The binding site on this DUF6527 family protein from Actinomycetes posed a mixed chemical problem: hydrophobic side chains lay among lysines, arginines and exposed backbone, so a binder had to cover greasy surface without stranding polar groups. The binder was a nanobody, numbered here sequentially along its chain, as is the target. All structures and outcomes were computed rather than measured.

Target sequence: MKEFEKIEIVERFPQGDNFKHGVLYYNKVIRMLKYFCPCGKCEQKEALAIADTFDRAQRLWSLEINEGKATVQASVGSGNQCKSHYFIQDNVIL

Starting nanobody: QVQLVESGGGLVQAGGSLRLSCVVSGSVSSIYAMGWYRQAPGKQRELVAAINFFGRISYVDSVKGRFTISKDNAKKTVYLQMNSLKPEDTADYFCNLEEYGSGTDDVWGQGTQVTVSS

The two are predicted to dock like this:
Amino acid sequence: MKEFEKIEIVERFPQGDNFKHGVLYYNKVIRMLKYFCPCGKCEQKEALAIADTFDRAQRLWSLEINEGKATVQASVGSGNQCKSHYFIQDNVIL
Amino acid sequence: QVQLVESGGGLVQAGGSLRLSCVVSGSVSSIYAMGWYRQAPGKQRELVAAINFFGRISYVDSVKGRFTISKDNAKKTVYLQMNSLKPEDTADYFCNLEEYGSGTDDVWGQGTQVTVSS
């Protein structure tokens, strides 16, 4: 079972090689969570719009950070080639 | 393919005003946010102002009350009205577009230079 190493709260996403695998980036300015897909094979990024309440129809997620660990409501269904589907709970990929 | 083209930069005296425009061209289906960033020589690119899909607007403290971000959805354009310009506002100003979903990367414009003389 994989987990993310950490969540970093930023005002600008890192560019190029500064954007690291295994790190969740939360841009608090635009309320977006961005990270490399955890599947380990597609090498593409996911970008989730964060709102106060999860709304599947509008493709909105909610984010809770407790003791430096992120929990996302609800599941993430990747549109990448890998077609990954997972949950993120306290940085753990389920 | 999405492209951003900035315009409206130039030389202005301190206390003056400029309005920057950023036109989105190409096929765009998933715009989440647009913003203005600036970069002075030798410095990292920093946030100036951003507006997201829900209308949430954020400014860096140093421009609050002086700069206003707005959008015109019909023209696919985001604006930055810059009033009461100071020499420290001198920088290249870049438009940024964030899409949401899988396999996305942000898009940057080429930049437009703003020079504020004292």

In the starting model, the nanobody's CDR1 and CDR2 loops met the target around Ile30 and Arg31, while CDR3 reached target Gln15, Lys34 and Lys45. Each variant was built on the baseline, the best design up to that point.

## Variant 1: A33I/D106S

Binder Ala33, in CDR1, rested on target Ile30, and Asp106, in CDR3, hydrogen-bonded to target Gln15. Against the target, the variant was predicted to perform on par with the baseline, which stayed. Ile33 kept the same partner and Ser106 bonded to target Lys34. Binder Tyr100 gained hydrophobic contacts while Tyr32 lost its backbone bonds, so gains and losses may have cancelled.

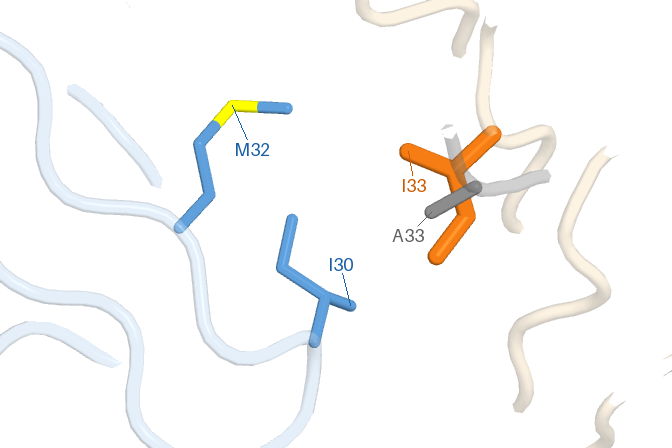
A33I beside target Ile30 and Met32, with the old side chain gray, the new one orange and target residues blue. The close-ups each come from a single predicted structure, whose polar contacts are dashed; the text goes by what most predictions agree on, which may be fewer bonds.

## Variant 2: E99P/G101Y

In CDR3, Glu99 only grazed target Met32, and Gly101 target Ala47. These swaps did not alter predicted affinity appreciably and were not kept. Pro99 remained peripheral and Tyr101 found no steady partner, suggesting little was at stake here, although binder Ser102 lost its bond to target Glu46.

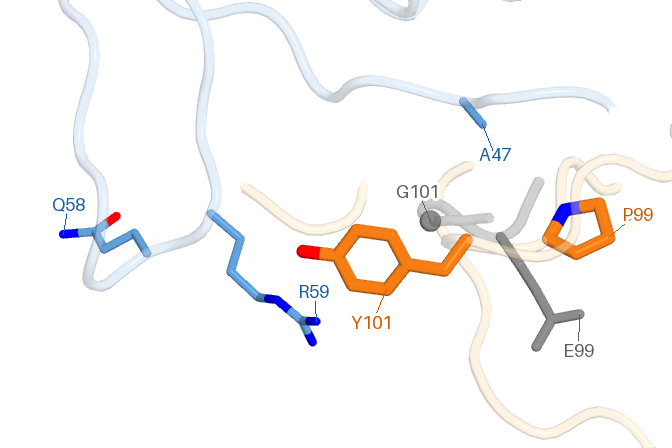
E99P/G101Y with target Ala47, Gln58 and Arg59.

## Variant 3: Y32F/N52R

Binder Tyr32 lay against target Ile30, Arg31, Met32 and Ala49 and hydrogen-bonded to the backbone of the first two. Asn52, in CDR2, also bonded to the Ile30 backbone. Modelled recognition was poorer than in the baseline, which stood. No reliable pose emerged; either the missing hydroxyl or the bulky arginine could have been responsible.

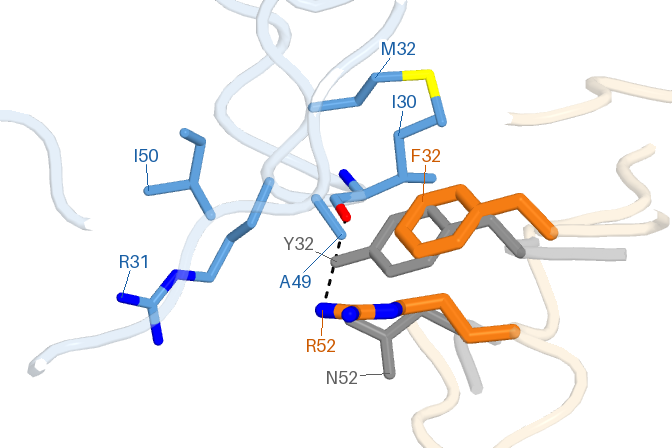
Y32F/N52R with target Ile30, Arg31, Met32, Ala49 and Ile50.

## Variant 4: A50I/E98M

Binder Ala50, in CDR2, brushed target Val29 and Ile30. Glu98, in CDR3, touched target Phe13, Ile30 and Met32 and formed a salt bridge with Lys34. Predicted affinity decreased, and the pair was dropped. The placement was uncertain. Methionine cannot form that salt bridge, but crowding by isoleucine was also possible.

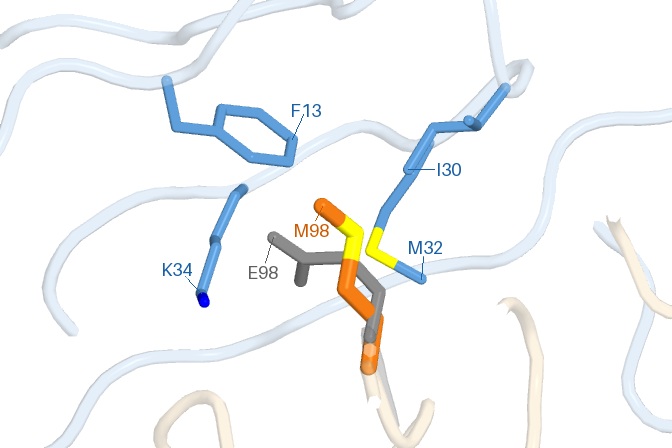
E98M among target Phe13, Ile30, Met32 and Lys34.

## Variant 5: Y32W

This swap replaced only binder Tyr32, with its hydrophobic contacts and bonds to the target's Ile30 and Arg31 backbone. The variant was predicted to perform worse than the baseline and was discarded. It could not be positioned confidently; the larger indole probably could not reproduce tyrosine's fit and bonding geometry.

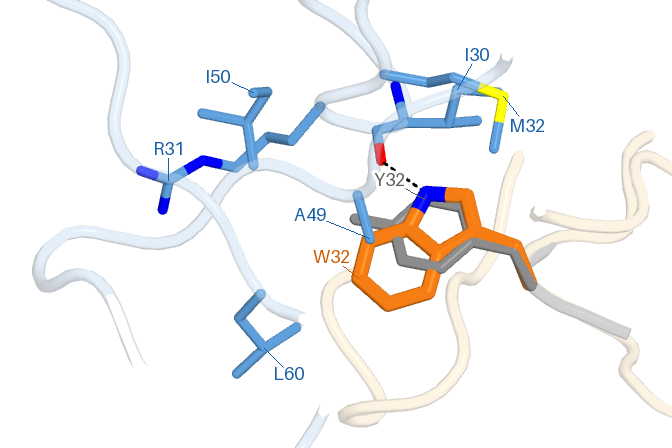
Y32W with target Ile30, Arg31, Met32, Ala49, Ile50 and Leu60.

## Variant 6: A33F/F54W

Binder Ala33 touched target Ile30, and Phe54, in CDR2, leaned on target Leu60. Enlarging both decreased predicted affinity, so the baseline remained. No dependable complex resulted, and crowding at either position was only a guess.

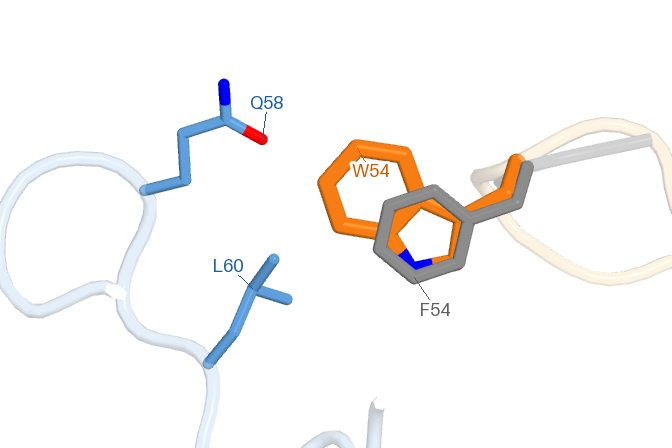
F54W near target Gln58 and Leu60, with the variant laid onto the earlier design's pose.

## Variant 7: N52D/G101D

Binder Asn52 bonded to the backbone of target Ile30, while Gly101 skimmed target Ala47. Predicted recognition improved, and this became the baseline. Neither aspartate made a firm contact. Binder Arg56 gained a bond to the target's Ile50 backbone, and Ser102 switched from target Glu46 to the Lys45 backbone, which Gly103 released. Added negative charge may have suited this basic site, but the direct contacts did not explain the gain.

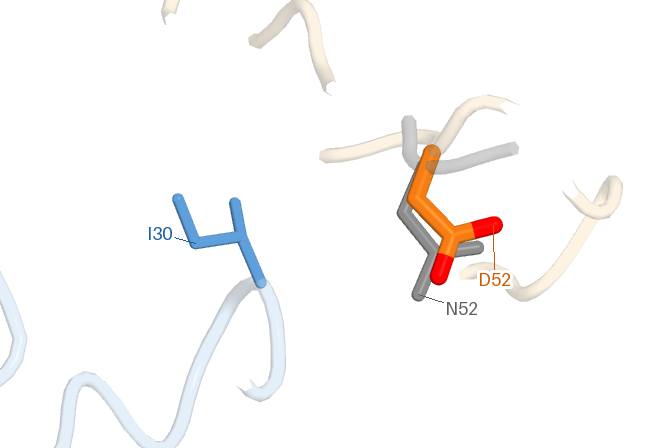
N52D beside target Ile30.

## Variant 8: Y32L/D106E

Binder Tyr32 still gripped the target around Ile30, and Asp106 bonded to target Gln15 through side chain and backbone. Computed affinity fell relative to the baseline, and neither swap was kept. The pose was unresolved. Leucine lacks both ring and hydroxyl, a plausible cause, though the longer glutamate could have contributed.

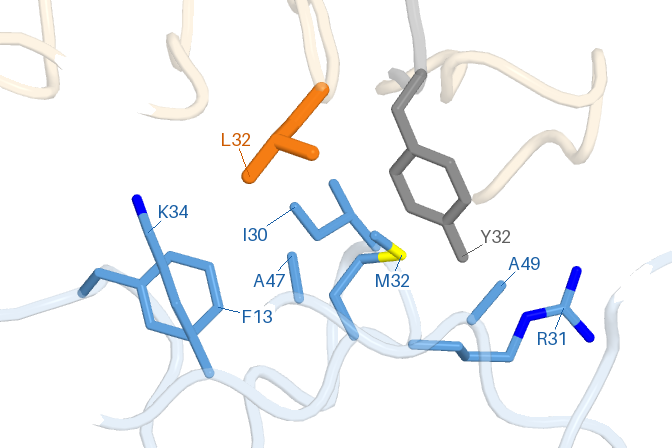
Y32L with target Phe13, Ile30, Arg31, Met32, Lys34, Ala47 and Ala49.

## Variant 9: D105L

Asp105, in CDR3, touched target Gln15, bonded to the Gly16 backbone and formed a salt bridge with Lys45. Against the target, the variant was predicted to perform far worse, and it was set aside. No trustworthy pose was found. Leucine is similar in size but nonpolar, which pointed to the lost carboxylate.

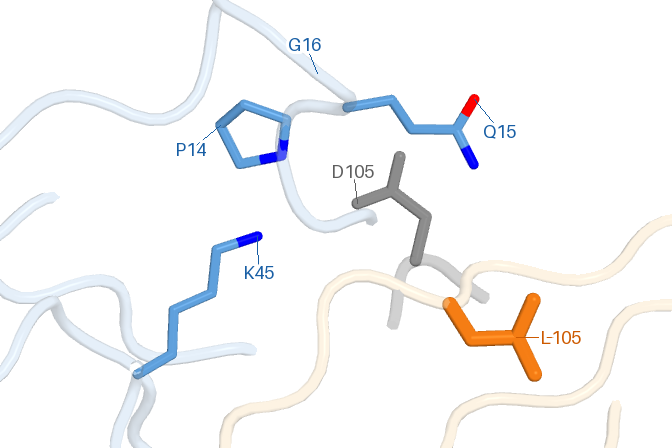
D105L near target Pro14, Gln15, Gly16 and Lys45, with the variant laid onto the earlier design's pose.

## Variant 10: G103E/D106S

Binder Gly103 had no steady partner, while Asp106 held target Gln15 through side chain and backbone. The change increased predicted affinity and was carried forward. Glu103 lay against target Gln44 and bonded to the Lys45 backbone; Ser106 retained the backbone bond to Gln15. The new contacts at 103 were a plausible source, although neither swap was tested alone.

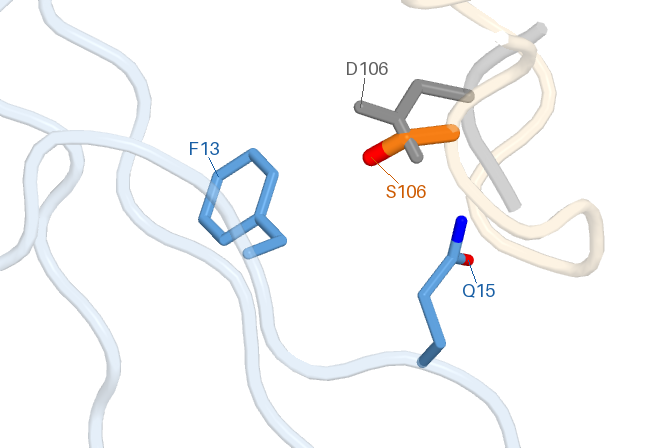
D106S with target Phe13 and Gln15.

## Variant 11: D105L

In the new baseline, binder Asp105 still touched target Gln15 and bonded to the Gly16 backbone, but lacked the salt bridge. Modelled recognition was far poorer with leucine, so aspartate stayed. Leu105 hardly reached either residue, and binder Thr104 lost its backbone bond to target Lys34. Aspartate's value therefore seemed to extend beyond charge pairing to anchoring the loop.

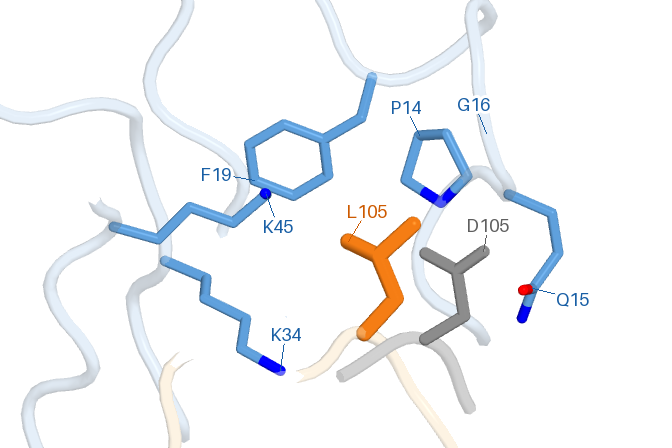
D105L with target Pro14, Gln15, Gly16, Phe19, Lys34 and Lys45.

## Variant 12: S58E/D105A

Binder Ser58, in CDR2, bonded to the backbone of target Val29, and Asp105 to that of target Gly16. Predicted affinity decreased, leaving the baseline unchanged. Glu58 touched Val29 and gained a salt bridge with target Arg31, but Ala105 made no lasting contact and binder Ser106 released target Gln15. The new ion pair apparently could not offset the lost hydrogen bonds.

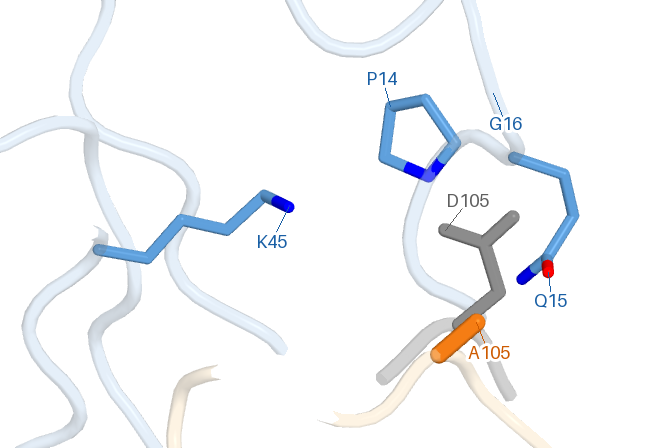
D105A near target Pro14, Gln15, Gly16 and Lys45.

## Variant 13: A50D/T104D

Binder Ala50 sat at the edge of target Val29 and Ile30, and Thr104 used its backbone to bond to target Lys34. The variant was predicted to perform far worse and was dropped. Asp50 pressed against Val29, Asp104 scarcely met Lys34, and binder Ser102 lost its hold on target Lys45 and Glu46. Burying a charge against valine, disturbing CDR3, or both may have been costly.

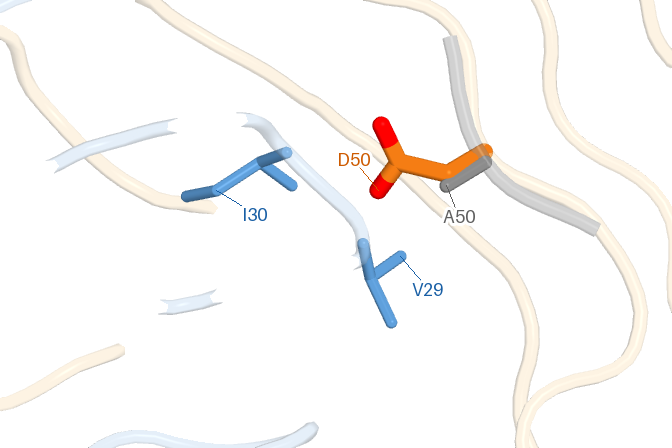
A50D beside target Val29 and Ile30.

## Variant 14: Y32R/R56K

Binder Tyr32 bonded to the target's Ile30 and Arg31 backbone. Arg56, in CDR2, lay against target Arg31 despite their like charges and bonded to the Ile50 backbone. The swaps sharply decreased predicted affinity and were not retained. The model settled on no clear pose. Arginine at 32 would bring charge into a largely hydrophobic patch, though Lys56 might have shared the blame.

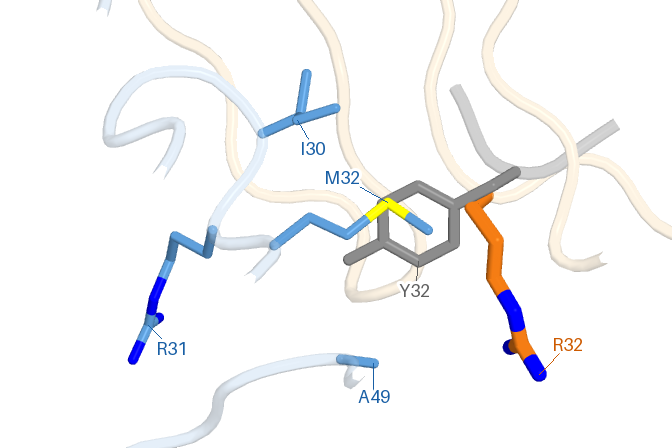
Y32R with target Ile30, Arg31, Met32 and Ala49.

## Variant 15: F54Y

Binder Phe54 touched only target Leu60, and this swap added a hydroxyl to its ring. Predicted recognition improved, making this the baseline. Tyr54 kept Leu60, reached target Ala49 and bonded to the backbone of target Gln58 and Arg59. The hydroxyl probably paid off by satisfying exposed backbone without sacrificing hydrophobic contact.

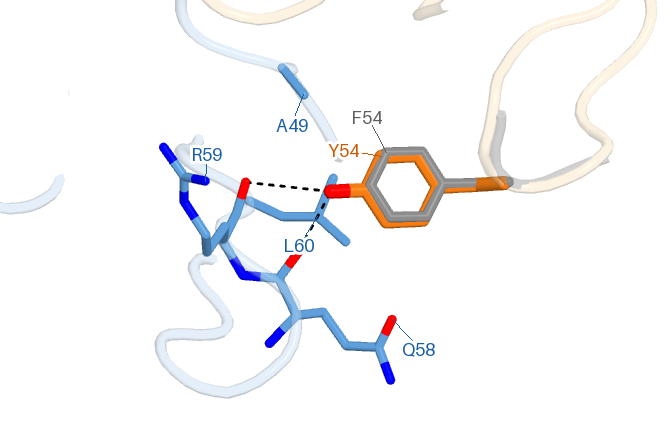
F54Y with target Ala49, Gln58, Arg59 and Leu60.

## Variant 16: Y100F/T104V

Binder Tyr100 by now only brushed target Met32, and Thr104 kept its backbone bond to target Lys34. Computed affinity increased, and both swaps were kept. Phe100 grazed target Ala47, and Val104 preserved the Lys34 bond. Binder Ser102 regained contact with Ala47, and Glu103 traded a bond to target Gln44 for one to the Lys45 backbone. Removing the two hydroxyls may have helped the loop settle.

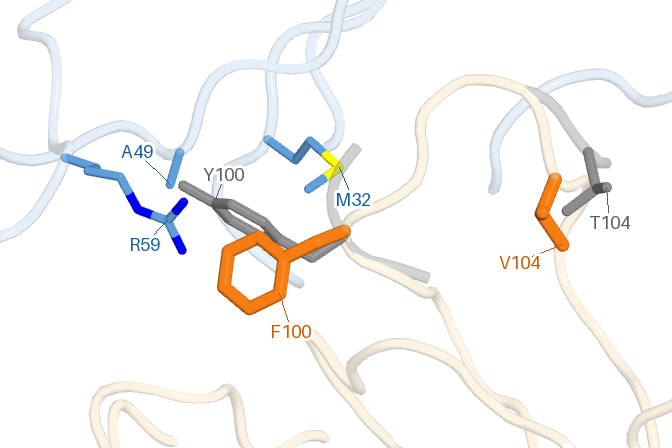
Y100F/T104V with target Met32, Ala49 and Arg59.

## Variant 17: Y54F/E103S

Binder Tyr54 touched target Ala49, Gln58 and Leu60 and bonded to the Gln58 backbone; Glu103 met target Gln44 and the Lys45 backbone. The variant was predicted to perform worse, so the baseline held. Phe54 retained only Leu60, and Ser103 hardly reached Gln44. Both positions lost a hydrogen bond, and both losses probably mattered.

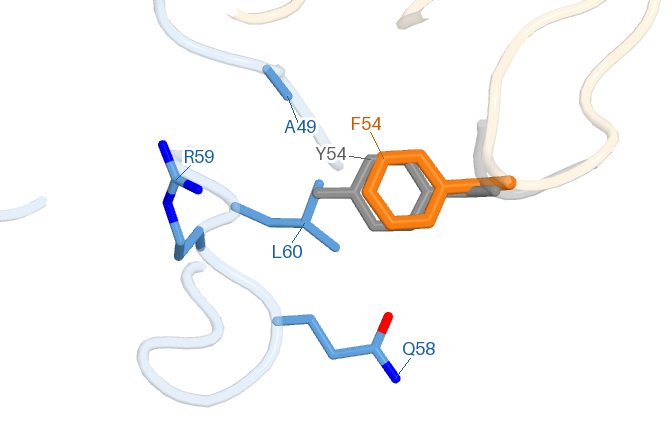
Y54F with target Ala49, Gln58, Arg59 and Leu60.

## Variant 18: Y32G/S102D

Binder Tyr32 covered target Ile30, Met32 and Ala49. Ser102 nestled against target Lys45, Glu46 and Ala47, hydrogen-bonding to Lys34 and the Lys45 backbone. The change greatly decreased predicted affinity and was discarded. No credible pose remained. Glycine removed a central side chain, while aspartate may have been repelled by Glu46; the effects could not be separated.

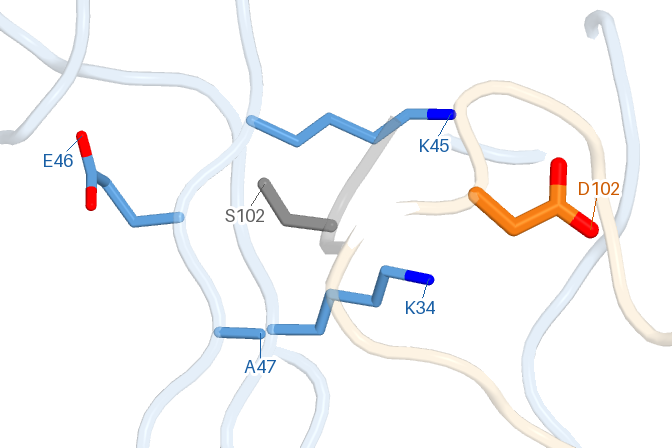
S102D near target Lys34, Lys45, Glu46 and Ala47, with the variant laid onto the earlier design's pose.

## Variant 19: Y54R/E103N

Binder Tyr54 again lay on target Leu60 and bonded to the Gln58 backbone, while Glu103 engaged target Gln44 and Lys45. Modelled recognition improved, and both swaps were adopted. Asn103 preserved glutamate's contacts. Arg54 kept Leu60 and took over the bond to the target's Ile50 backbone from binder Arg56, despite approaching target Arg31; binder Phe53 gained target Ala49. Arginine may, like tyrosine, have combined nonpolar contact with a well-placed donor, though neither swap was isolated.

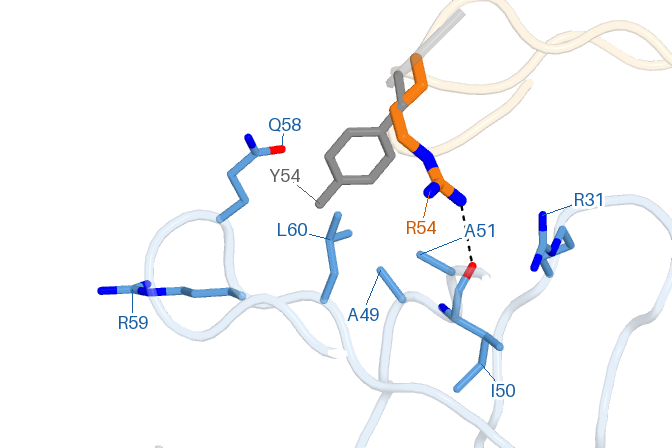
Y54R with target Arg31, Ala49, Ile50, Ala51, Gln58, Arg59 and Leu60.

## What the target wanted

Variant 19 was the best design, predicted to bind far better than the start through a confidently modelled interface. It carried N52D/F54R/Y100F/G101D/G103N/T104V/D106S.

Final nanobody: QVQLVESGGGLVQAGGSLRLSCVVSGSVSSIYAMGWYRQAPGKQRELVAAIDFRGRISYVDSVKGRFTISKDNAKKTVYLQMNSLKPEDTADYFCNLEEFDSNVDSVWGQGTQVTVSS

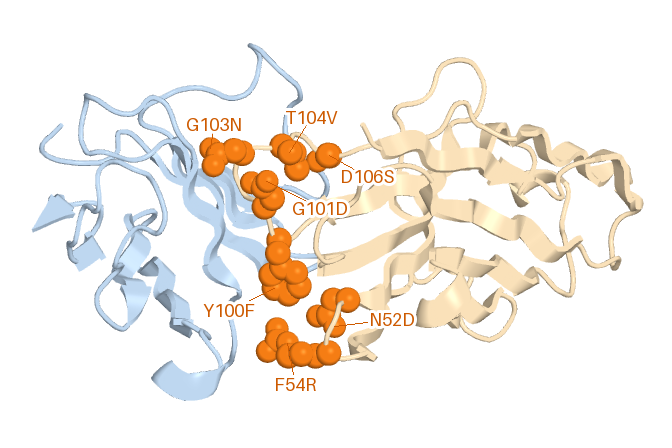
The final complex, with the target pale blue, the binder pale orange and side chains that differ from the start as orange spheres.

The predictions favored side chains that covered the target while hydrogen-bonding to its backbone. On the binder, that meant keeping Tyr32 against target Ile30 and Arg31, and Asp105 against target Gly16. Every replacement at either position fared worse, though several came paired with other swaps. Position 54 did best with tyrosine or arginine, able to touch target Leu60 and reach nearby backbone, and position 103 with glutamate or asparagine, long and polar enough to engage target Gln44 and Lys45.

With less direct evidence, the predictions supported binder Glu98 paired with target Lys34, serines at 58 and 102, a small uncharged residue at 50, and threonine or valine at 104. Binder positions 99 and 101 appeared tolerant. The things to avoid were exchanging a polar anchor for a nonpolar side chain, placing charge against the target's Val29 and Ile30 patch, and giving up backbone hydrogen bonds for a new salt bridge.